# Reshaping a minibinder against endoribonuclease YbeY

A phenylalanine on a target helix was the most distinctive residue of this site, meeting the starting binder through both its side chain and its backbone. The target was endoribonuclease YbeY from Pseudomonadota, and the binder was a 71-residue minibinder.

Target sequence: MITIDVVTKSKKWQGKEKLVERLTKKLIPLVKIKAQEFSISLVSDAQMKKINFQFRGKNKPTNVLSFPAFDPLFLGDIVIAYETLEREAEEQKKKFNDHLIHLILHSILHLLGHDHEDEKMAQKMEKLEIKILRQLGIENPYNEKA

Starting binder: QPGRYTLYFSQKNPDRPGNLPVHVKDGDRSATDFIQAEPIDADRVRVTAPFEGRELVWDIDLAARTARQVQ

This is the structural model for those sequences.
């Protein structure tokens, strides 16, 4: 059984910690994770901007950041920004929860060593995301809308 | 109490000018912080991580991938 440590760093996530836990637990049986634990830090855009600048040199928020750990029992840390998540869901006409679970899945795959530095890897990762989300009844997040 | 807490830290940080994401755990309670680490020498850094109103101090050997609590 894997432990999911959800850490709230911003009031903007008030009342949503259990939602994050529940959505993440739905992903666990669909993704092969050998570690015993990982964390999700729930932050604001302001907090994310600071983290993104410190670790990536980019002075702007982003939707998620993933930090793999040095320990085989701890997968790593995921950081999710509330305002960016909410804005993206609105702009892409997605349900908040559908976009949230996609970002969590995307981050977990990064912690597991997937990446999208070249086009073949990106397509493989996207296909895996689509396959897993479909099992949860979630529409392909990479669909171009007519 | 030294030795009670577990510290996890990042495997990779491509823009790590002294910064280190850390996760502190005491049983079921945890915290994740994004800390500017203080250099000790070429391979080691010191991190002061807040946890439940306390400041925990760790020496991290980045080459050996080990951490030792010192406060």
């Amino acid at each position: 059984m894997i432990t999911i440590d959800v850490v709230t760093k911003s009031k903007k996530w008030q009342g949503k910690e259990k939602l994050v836990e529940r959505l993440t637990k739905k992903l666990i049986p669909l993704v092969k994770i050998k570690a015993q634990e990982f964390s999700i830090s729930l932050v604001s855009d302001a907090q994310m901007k600071k983290i993104n600048f410190q670790f990536r040199g980019k002075n702007k928020p982003t939707n998620v950041l993933s930090f793999p750990a040095f320990d085989p029992l701890f997968l790593g840390d995921i950081v999710i920004a509330y305002e960016t998540l909410e804005r993206e869901a609105e702009e892409q006409k997605k349900k908040f929860n559908d976009h949230l679970i996609h970002l969590i899945l995307h981050s977990i795959l990064h912690l597991l060593g997937h990446d999208h530095e070249d086009e073949k890897m990106a397509q493989k990762m996207e296909k895996l995301e689509i396959k897993i989300l479909r099992q949860l009844g979630i529409e392909n997040p990479y669909n171009e809308k007519a | 109490q030294p030795g009670r807490y577990t510290l996890y830290f990042s495997q990779k940080n491509p823009d790590r000018p002294g910064n280190l994401p850390v996760h502190v755990k005491d049983g079921d309670r945890s915290a994740t912080d994004f800390i500017q680490a203080e250099p000790i020498d070429a391979d080691r850094v010191r991190v002061t991580a807040p946890f439940e109103g306390r400041e925990l101090v760790w020496d991290i050997d980045l080459a050996a991938r080990t951490a030792r609590q010192v406060q």

All structures and binding changes described here were computational predictions, not experimental observations. Each variant was built on the working design, the best so far, and compared with it. Replacements always refer to the binder, and target residues are identified as such.

## p.Gln11Asn and p.Leu20Ala

Loop residue Gln11 lay against target Pro68 and Phe70, sharing a backbone hydrogen bond with that proline, while Leu20 on strand 2 grazed target Phe55, the helical phenylalanine. Predicted binding was essentially unchanged, so the starting design stayed. Asn11 only brushed target Phe70, but new contacts, including a hydrogen bond from binder Ser10 to target Asp77, may have compensated.

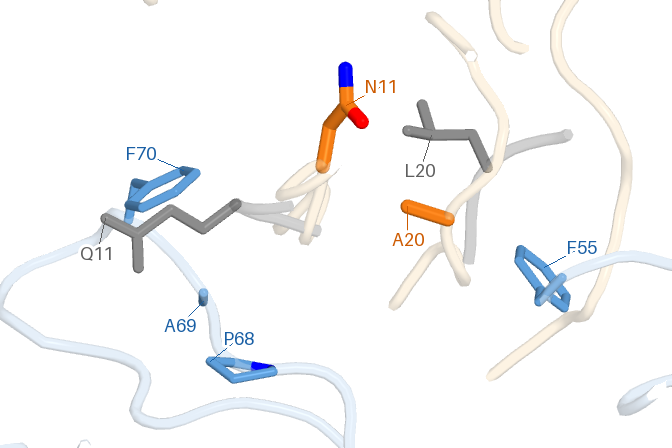
Replacements p.Gln11Asn and p.Leu20Ala near target Phe55, Pro68 and Phe70, with old side chains gray, new ones orange and target residues blue. In every panel, a dashed line is a polar contact in that particular model; the text counts only contacts that most of the models share.

## p.Tyr8Arg and p.Pro21Glu

Tyr8 on strand 1 contacted target Asp71 and Phe74, and Pro21 on strand 2 met target Phe55 and Phe67. The variant was predicted to bind worse. No reliable complex emerged, perhaps because charged side chains suited these largely aromatic surfaces poorly.

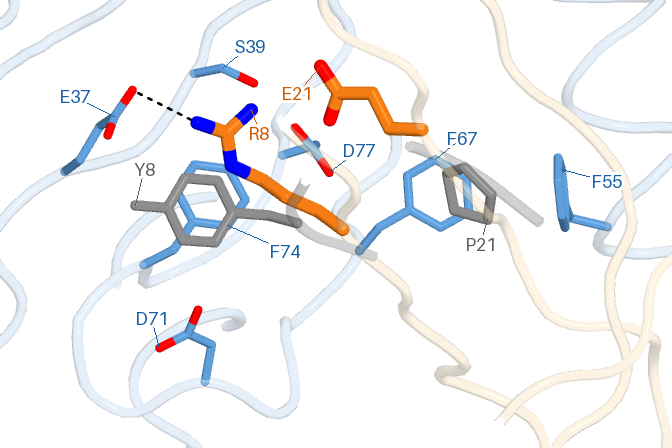
Replacements p.Tyr8Arg and p.Pro21Glu near target Phe55, Phe67, Asp71 and Phe74.

## p.Ser10Val and p.Pro14Gln

Ser10 on strand 1 hydrogen-bonded to the backbone of target Pro68, whereas loop residue Pro14 had no lasting contact. The predicted effect was negative, and the binder's placement became uncertain. Losing serine's hydroxyl or proline's rigidity could have been responsible.

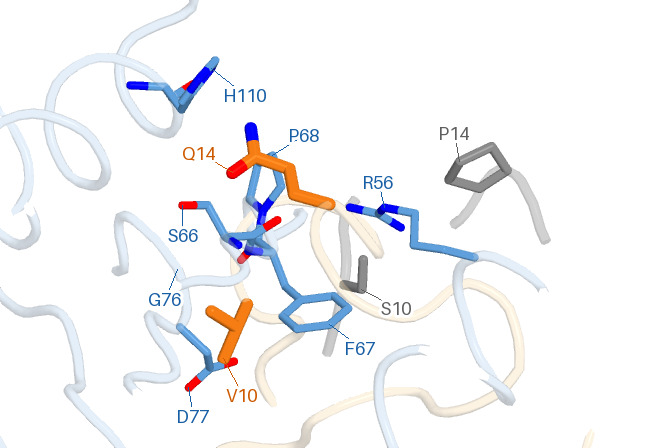
Replacements p.Ser10Val and p.Pro14Gln, overlaid on the earlier pose, near target Arg56, Pro68 and Asp77.

## p.Ser10Asp and p.Lys25Ala

Ser10 bonded to target Pro68, and Lys25 on strand 2 formed a salt bridge with target Glu37. The pair was expected to reduce affinity. No dependable pose resulted, but making the binder more negative near target carboxylates was plausibly unfavorable.

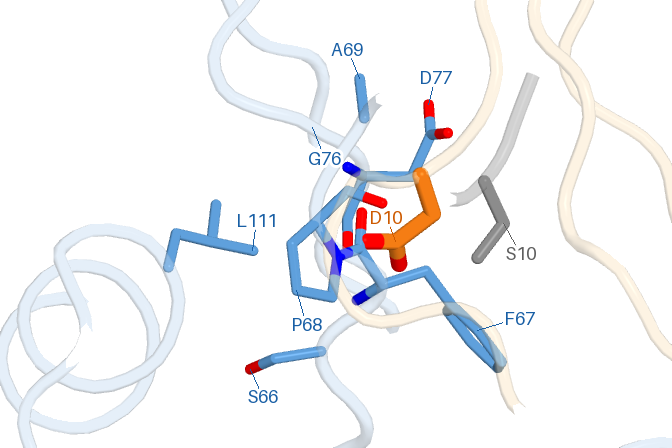
Replacement p.Ser10Asp, overlaid on the earlier pose, near target Pro68 and Asp77.

## p.Asp15Leu and p.Phe34Arg

Loop residue Asp15 touched target Arg56 and shared a backbone hydrogen bond with target Phe55. Phe34 on strand 3 nestled among target Ile51, Phe55, Phe67 and Val79. These replacements were predicted to weaken binding. The geometry was unresolved, though burying arginine's charge in that hydrophobic pocket was probably costly.

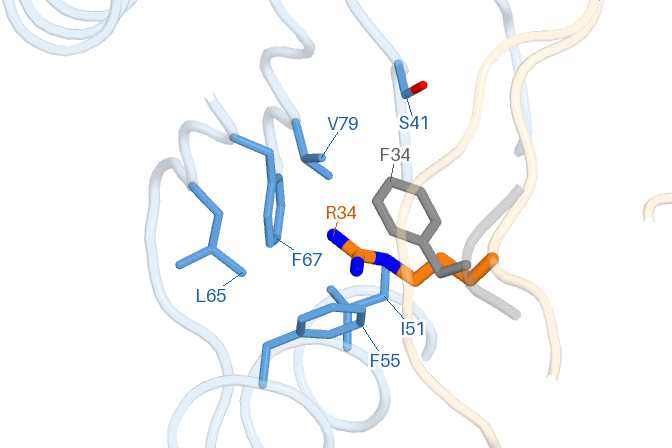
Replacement p.Phe34Arg, overlaid on the earlier pose, among target Ile51, Phe55, Phe67 and Val79.

## p.Leu20His and p.Ser30Ile

Leu20 skimmed target Phe55, as Ser30 on strand 3 did target Asp5 and Val7. Binding was predicted to worsen, with no trustworthy arrangement of the partners. Such faint original contacts did not explain the loss.

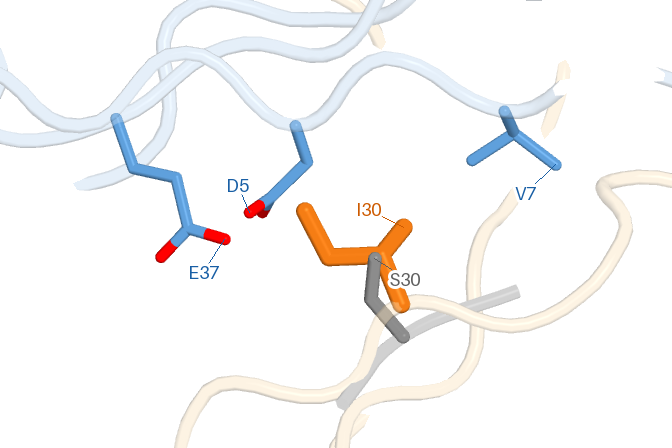
Replacement p.Ser30Ile, overlaid on the earlier pose, near target Asp5, Val7 and Glu37.

## p.Ser30Ala and p.Phe34Ala

Ser30 lightly touched target Asp5 and Val7, while Phe34 occupied the hydrophobic pocket. Trimming both had a negative predicted effect. The binder could not be placed reliably, possibly because alanine's methyl group left the pocket unfilled.

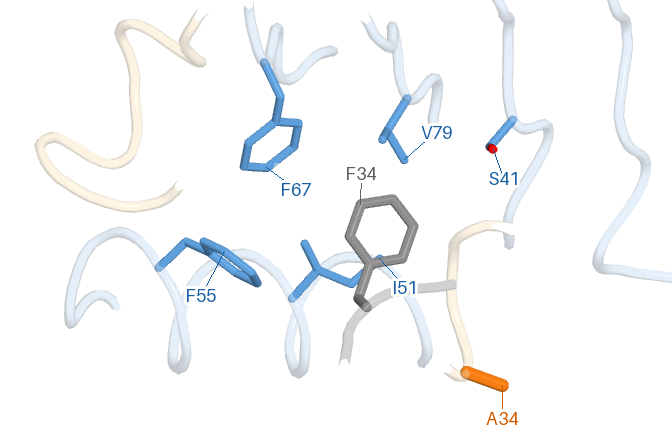
Replacement p.Phe34Ala, overlaid on the earlier pose, among target Ile51, Phe55, Phe67 and Val79.

## p.Gln11Asn and p.Pro14Asp

Gln11 rested on target Pro68 and Phe70, while Pro14 lacked a steady partner. This variant was predicted to bind worse and had no clear pose. Since Asn11 had been tolerated alongside Ala20, suspicion fell on position 14, where proline may have shaped the loop.

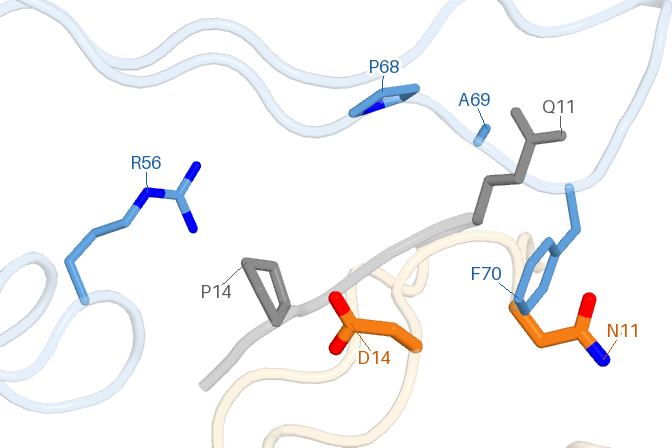
Replacements p.Gln11Asn and p.Pro14Asp, overlaid on the earlier pose, near target Arg56, Pro68 and Phe70.

## p.Tyr8Glu and p.Phe34Tyr

Tyr8 leaned on target Asp71 and Phe74, and Phe34 sat in the pocket. The replacements were expected to reduce affinity, and docking was uncertain. Glutamate may have repelled target Asp71, or tyrosine's hydroxyl may have fitted the nonpolar pocket badly.

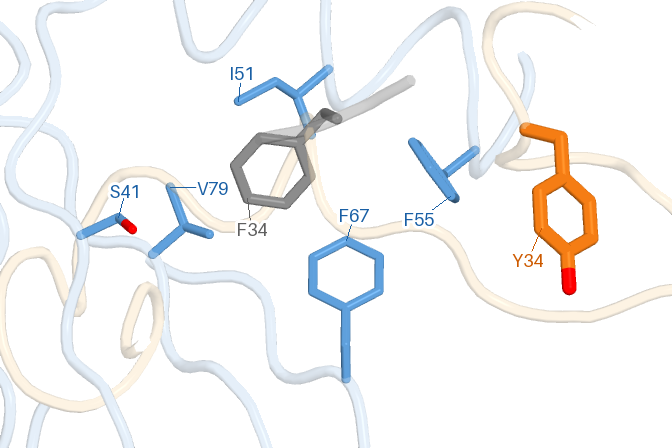
Replacement p.Phe34Tyr, overlaid on the earlier pose, among target Ile51, Phe55, Phe67 and Val79.

## p.Asn13Leu and p.Arg65Phe

Loop residue Asn13 brushed target Phe55, and Arg65 on strand 7 lay against target Phe70. The predicted effect was negative. Without a credible complex the cause stayed unclear, but adding hydrophobic groups near aromatic rings was apparently not enough.

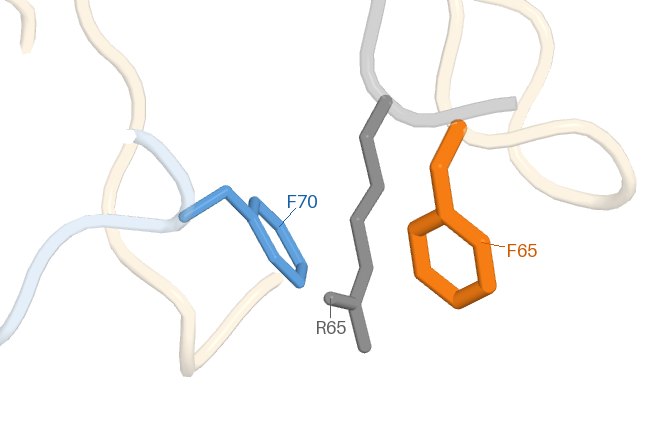
Replacement p.Arg65Phe beside target Phe70.

## p.Gln11Phe and p.Pro21Ala

Gln11 contacted target Pro68 and Phe70, and Pro21 touched target Phe55 and Phe67. The variant was predicted to bind far better and became the working design.

Phe11 retained only the contact with target Phe70, and Ala21 only that with target Phe67. Binder Ser10 gained hydrogen bonds to target Asp77 and the backbone of target Phe67, and binder Lys12 reached target Arg56, although binder Asn19 lost its bond to target Gln54. Proline lacks a backbone NH and often distorts strands, so alanine may have let the binder settle better, but neither replacement was tested alone.

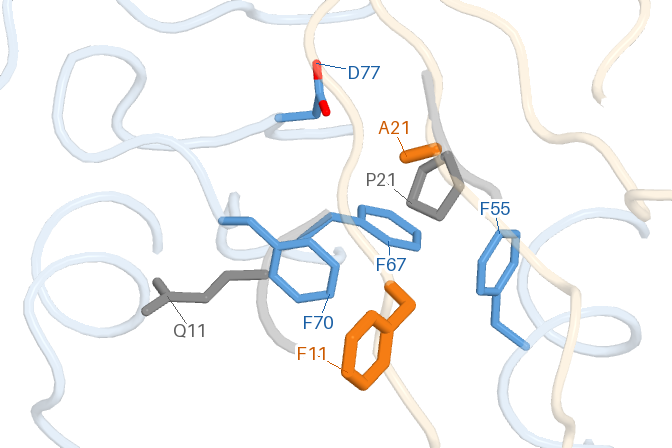
Replacements p.Gln11Phe and p.Pro21Ala near target Phe55, Phe67 and Phe70, with the old binder overlaid on the new pose.

## p.Tyr8Phe and p.Phe11Glu

Tyr8 now touched target Glu37, Asp71 and Phe74, hydrogen-bonding to the glutamate, while Phe11 met target Phe70. The pair was expected to enhance affinity and was carried forward.

Phe8 kept target Asp71 and Phe74 as partners, and Glu11 had no stable contact. Packing around target Phe70 receded, while binder Lys12 gained contact with target Phe55 and binder Arg16 bonded to the backbone of target Phe53. Closer engagement of the helix may have outweighed the losses.

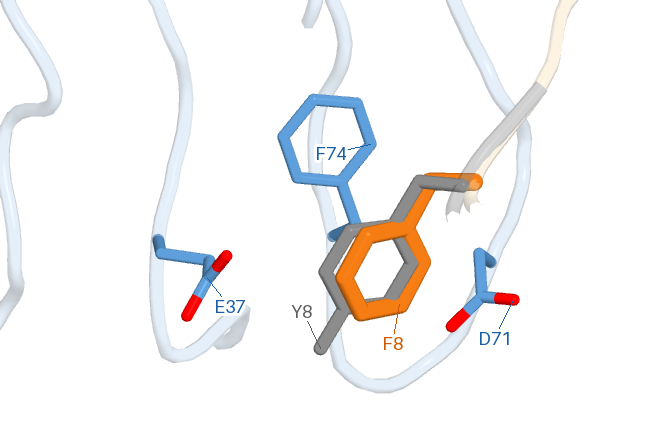
Replacement p.Tyr8Phe near target Glu37, Asp71 and Phe74.

## p.Ser30Asn and p.Phe34Leu

Ser30 still grazed target Asp5 and Val7, and Phe34 still filled the pocket. The predicted effect was strongly negative, leaving no convincing pose. Leucine, though hydrophobic, may have lacked the ring's reach and flat shape, but Asn30 could also have contributed.

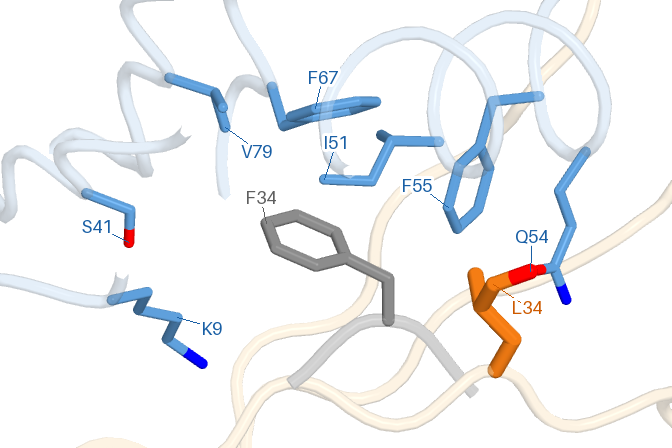
Replacement p.Phe34Leu among target Ile51, Phe55, Phe67 and Val79.

## p.Gln36Glu and p.Arg65Tyr

Gln36 on strand 3 just reached target Gln54, and Arg65 skimmed target Ala69 and Phe70. The changes were predicted to weaken binding. Glu36 stayed marginal, Tyr65 settled against target Phe70, and binder Phe34 gained a backbone hydrogen bond to target Gln54, while binder Arg16 left target Arg56. These mixed changes offered no clear explanation.

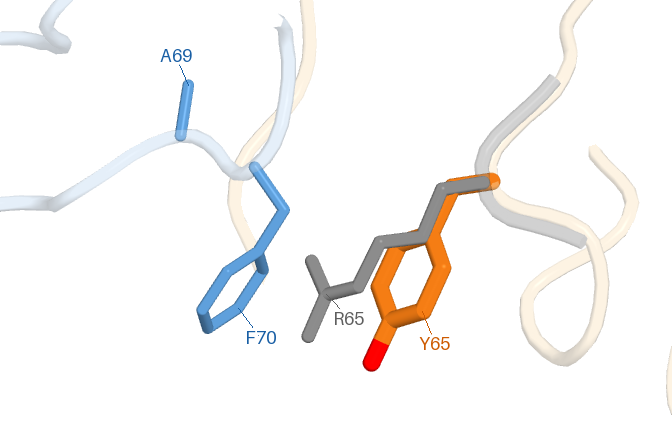
Replacement p.Arg65Tyr beside target Ala69 and Phe70.

## p.Lys12Tyr and p.Ala21Gln

Loop residue Lys12 lay against target Phe55, Arg56 and Phe67 and bonded to the backbone of target Ser66. Ala21 touched target Phe67. The variant was predicted to bind far worse.

Tyr12 had no steady contact, Gln21 met target Phe67 and Asp77, and binder Asn13 and Arg16 lost hydrogen bonds to the target helix. Extra bulk at either position may have displaced the loop.

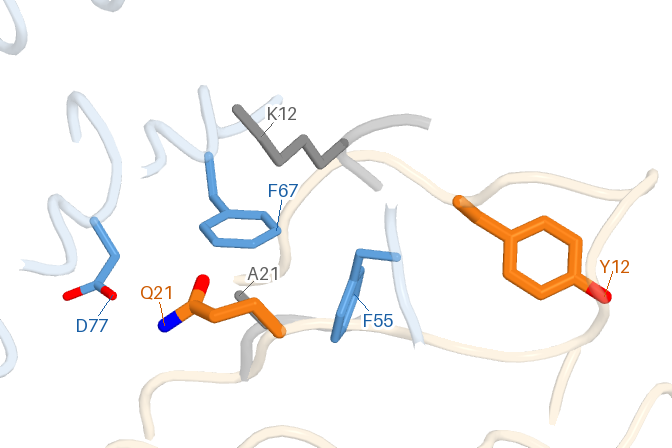
Replacements p.Lys12Tyr and p.Ala21Gln near target Phe55, Phe67 and Asp77, with the old binder overlaid on the new pose.

## p.Leu20Ile and p.Phe34Trp

Leu20 brushed target Phe55, and Phe34 occupied the pocket. This pair was expected to reduce affinity sharply. Ile20 remained peripheral, while Trp34 kept the pocket contacts and also reached target Lys9 and Ser41. Binder Lys12 lost contact with target Arg56. The larger ring may have crowded the site despite touching more of it, though Ile20 could not be excluded.

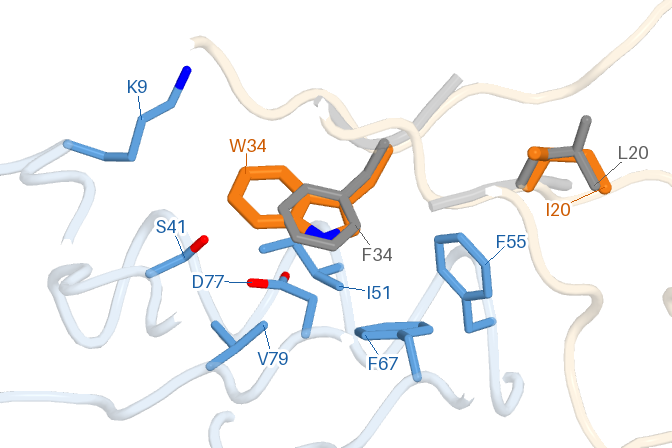
Replacements p.Phe34Trp and p.Leu20Ile near target Lys9, Ser41, Phe55 and Phe67.

## p.Phe8Tyr and p.Lys12Pro

Phe8 contacted target Asp71 and Phe74, while Lys12 engaged target Phe55, Arg56, Ser66 and Phe67. The replacements were predicted to strengthen binding, and both entered the working design. Tyr8 kept the same partners, and Pro12 retained only target Phe55 and Phe67. Proline may have stiffened the loop while offering those rings a compact nonpolar surface, although its contribution was not isolated.

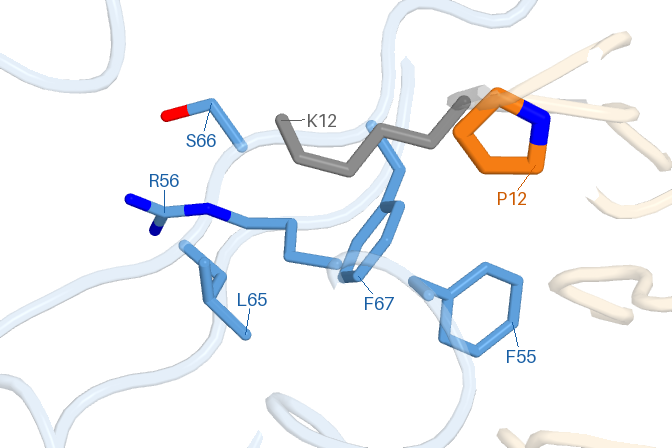
Replacement p.Lys12Pro near target Phe55, Arg56, Ser66 and Phe67.

## p.Leu20Lys and p.Arg65Leu

Leu20 and Arg65 made only glancing contact with target Phe55 and Phe70, respectively. The predicted effect was strongly negative, with no reliable placement. The contacts did not account for this, and an effect on the binder's own fold remained possible.

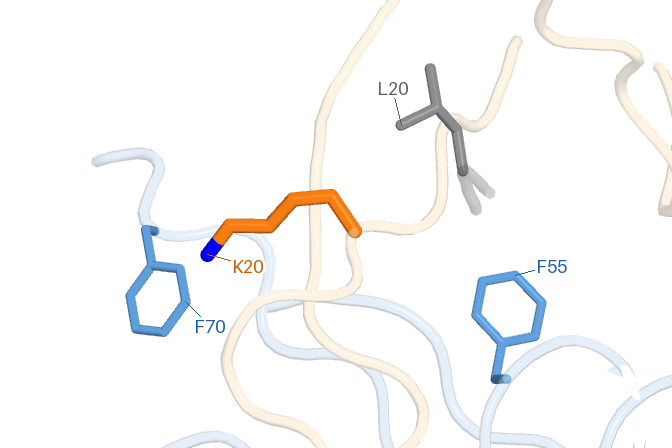
Replacement p.Leu20Lys, overlaid on the earlier pose, near target Phe55 and Phe70.

## The final design and the target's preferences

The best design overall was the variant made with p.Phe8Tyr and p.Lys12Pro: QPGRYTLYFSEPNPDRPGNLAVHVKDGDRSATDFIQAEPIDADRVRVTAPFEGRELVWDIDLAARTARQVQ

It was predicted to bind far better than the start, with a confidently modelled interface. Position 8 had returned to tyrosine, leaving p.Gln11Glu, p.Lys12Pro and p.Pro21Ala as the net changes.

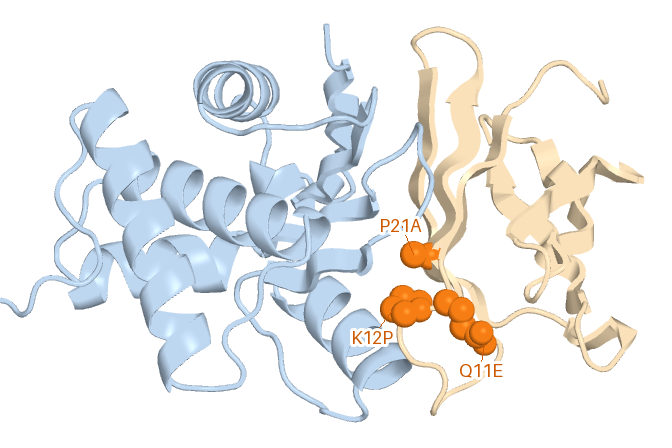
The whole final complex, with the target pale blue, the binder pale orange and side chains that differ from the start as orange spheres.

The predictions favored a closely fitted nonpolar core around target Phe55 and Phe67, with phenylalanine at binder position 34, small alanine at 21 and compact proline at 12. They also favored an aromatic ring at binder position 8 against target Asp71 and Phe74, whereas packing on target Phe70 appeared dispensable.

Polar contacts surrounded that core, though none was tested alone. Binder Asn13, Asn19 and His23 hydrogen-bonded to the target's Phe55 backbone, Gln54 and Asp5, respectively. Salt bridges joined binder Lys25 to target Asp5 and Glu37, and binder Asp33 to target Lys9.

Because replacements came in pairs, the warnings were tentative. The predictions disfavored variants that replaced binder Phe34, Ser10, Pro14, Ser30 or Arg65, put a charge at position 8, or introduced tyrosine at 12 or a longer polar side chain at 21.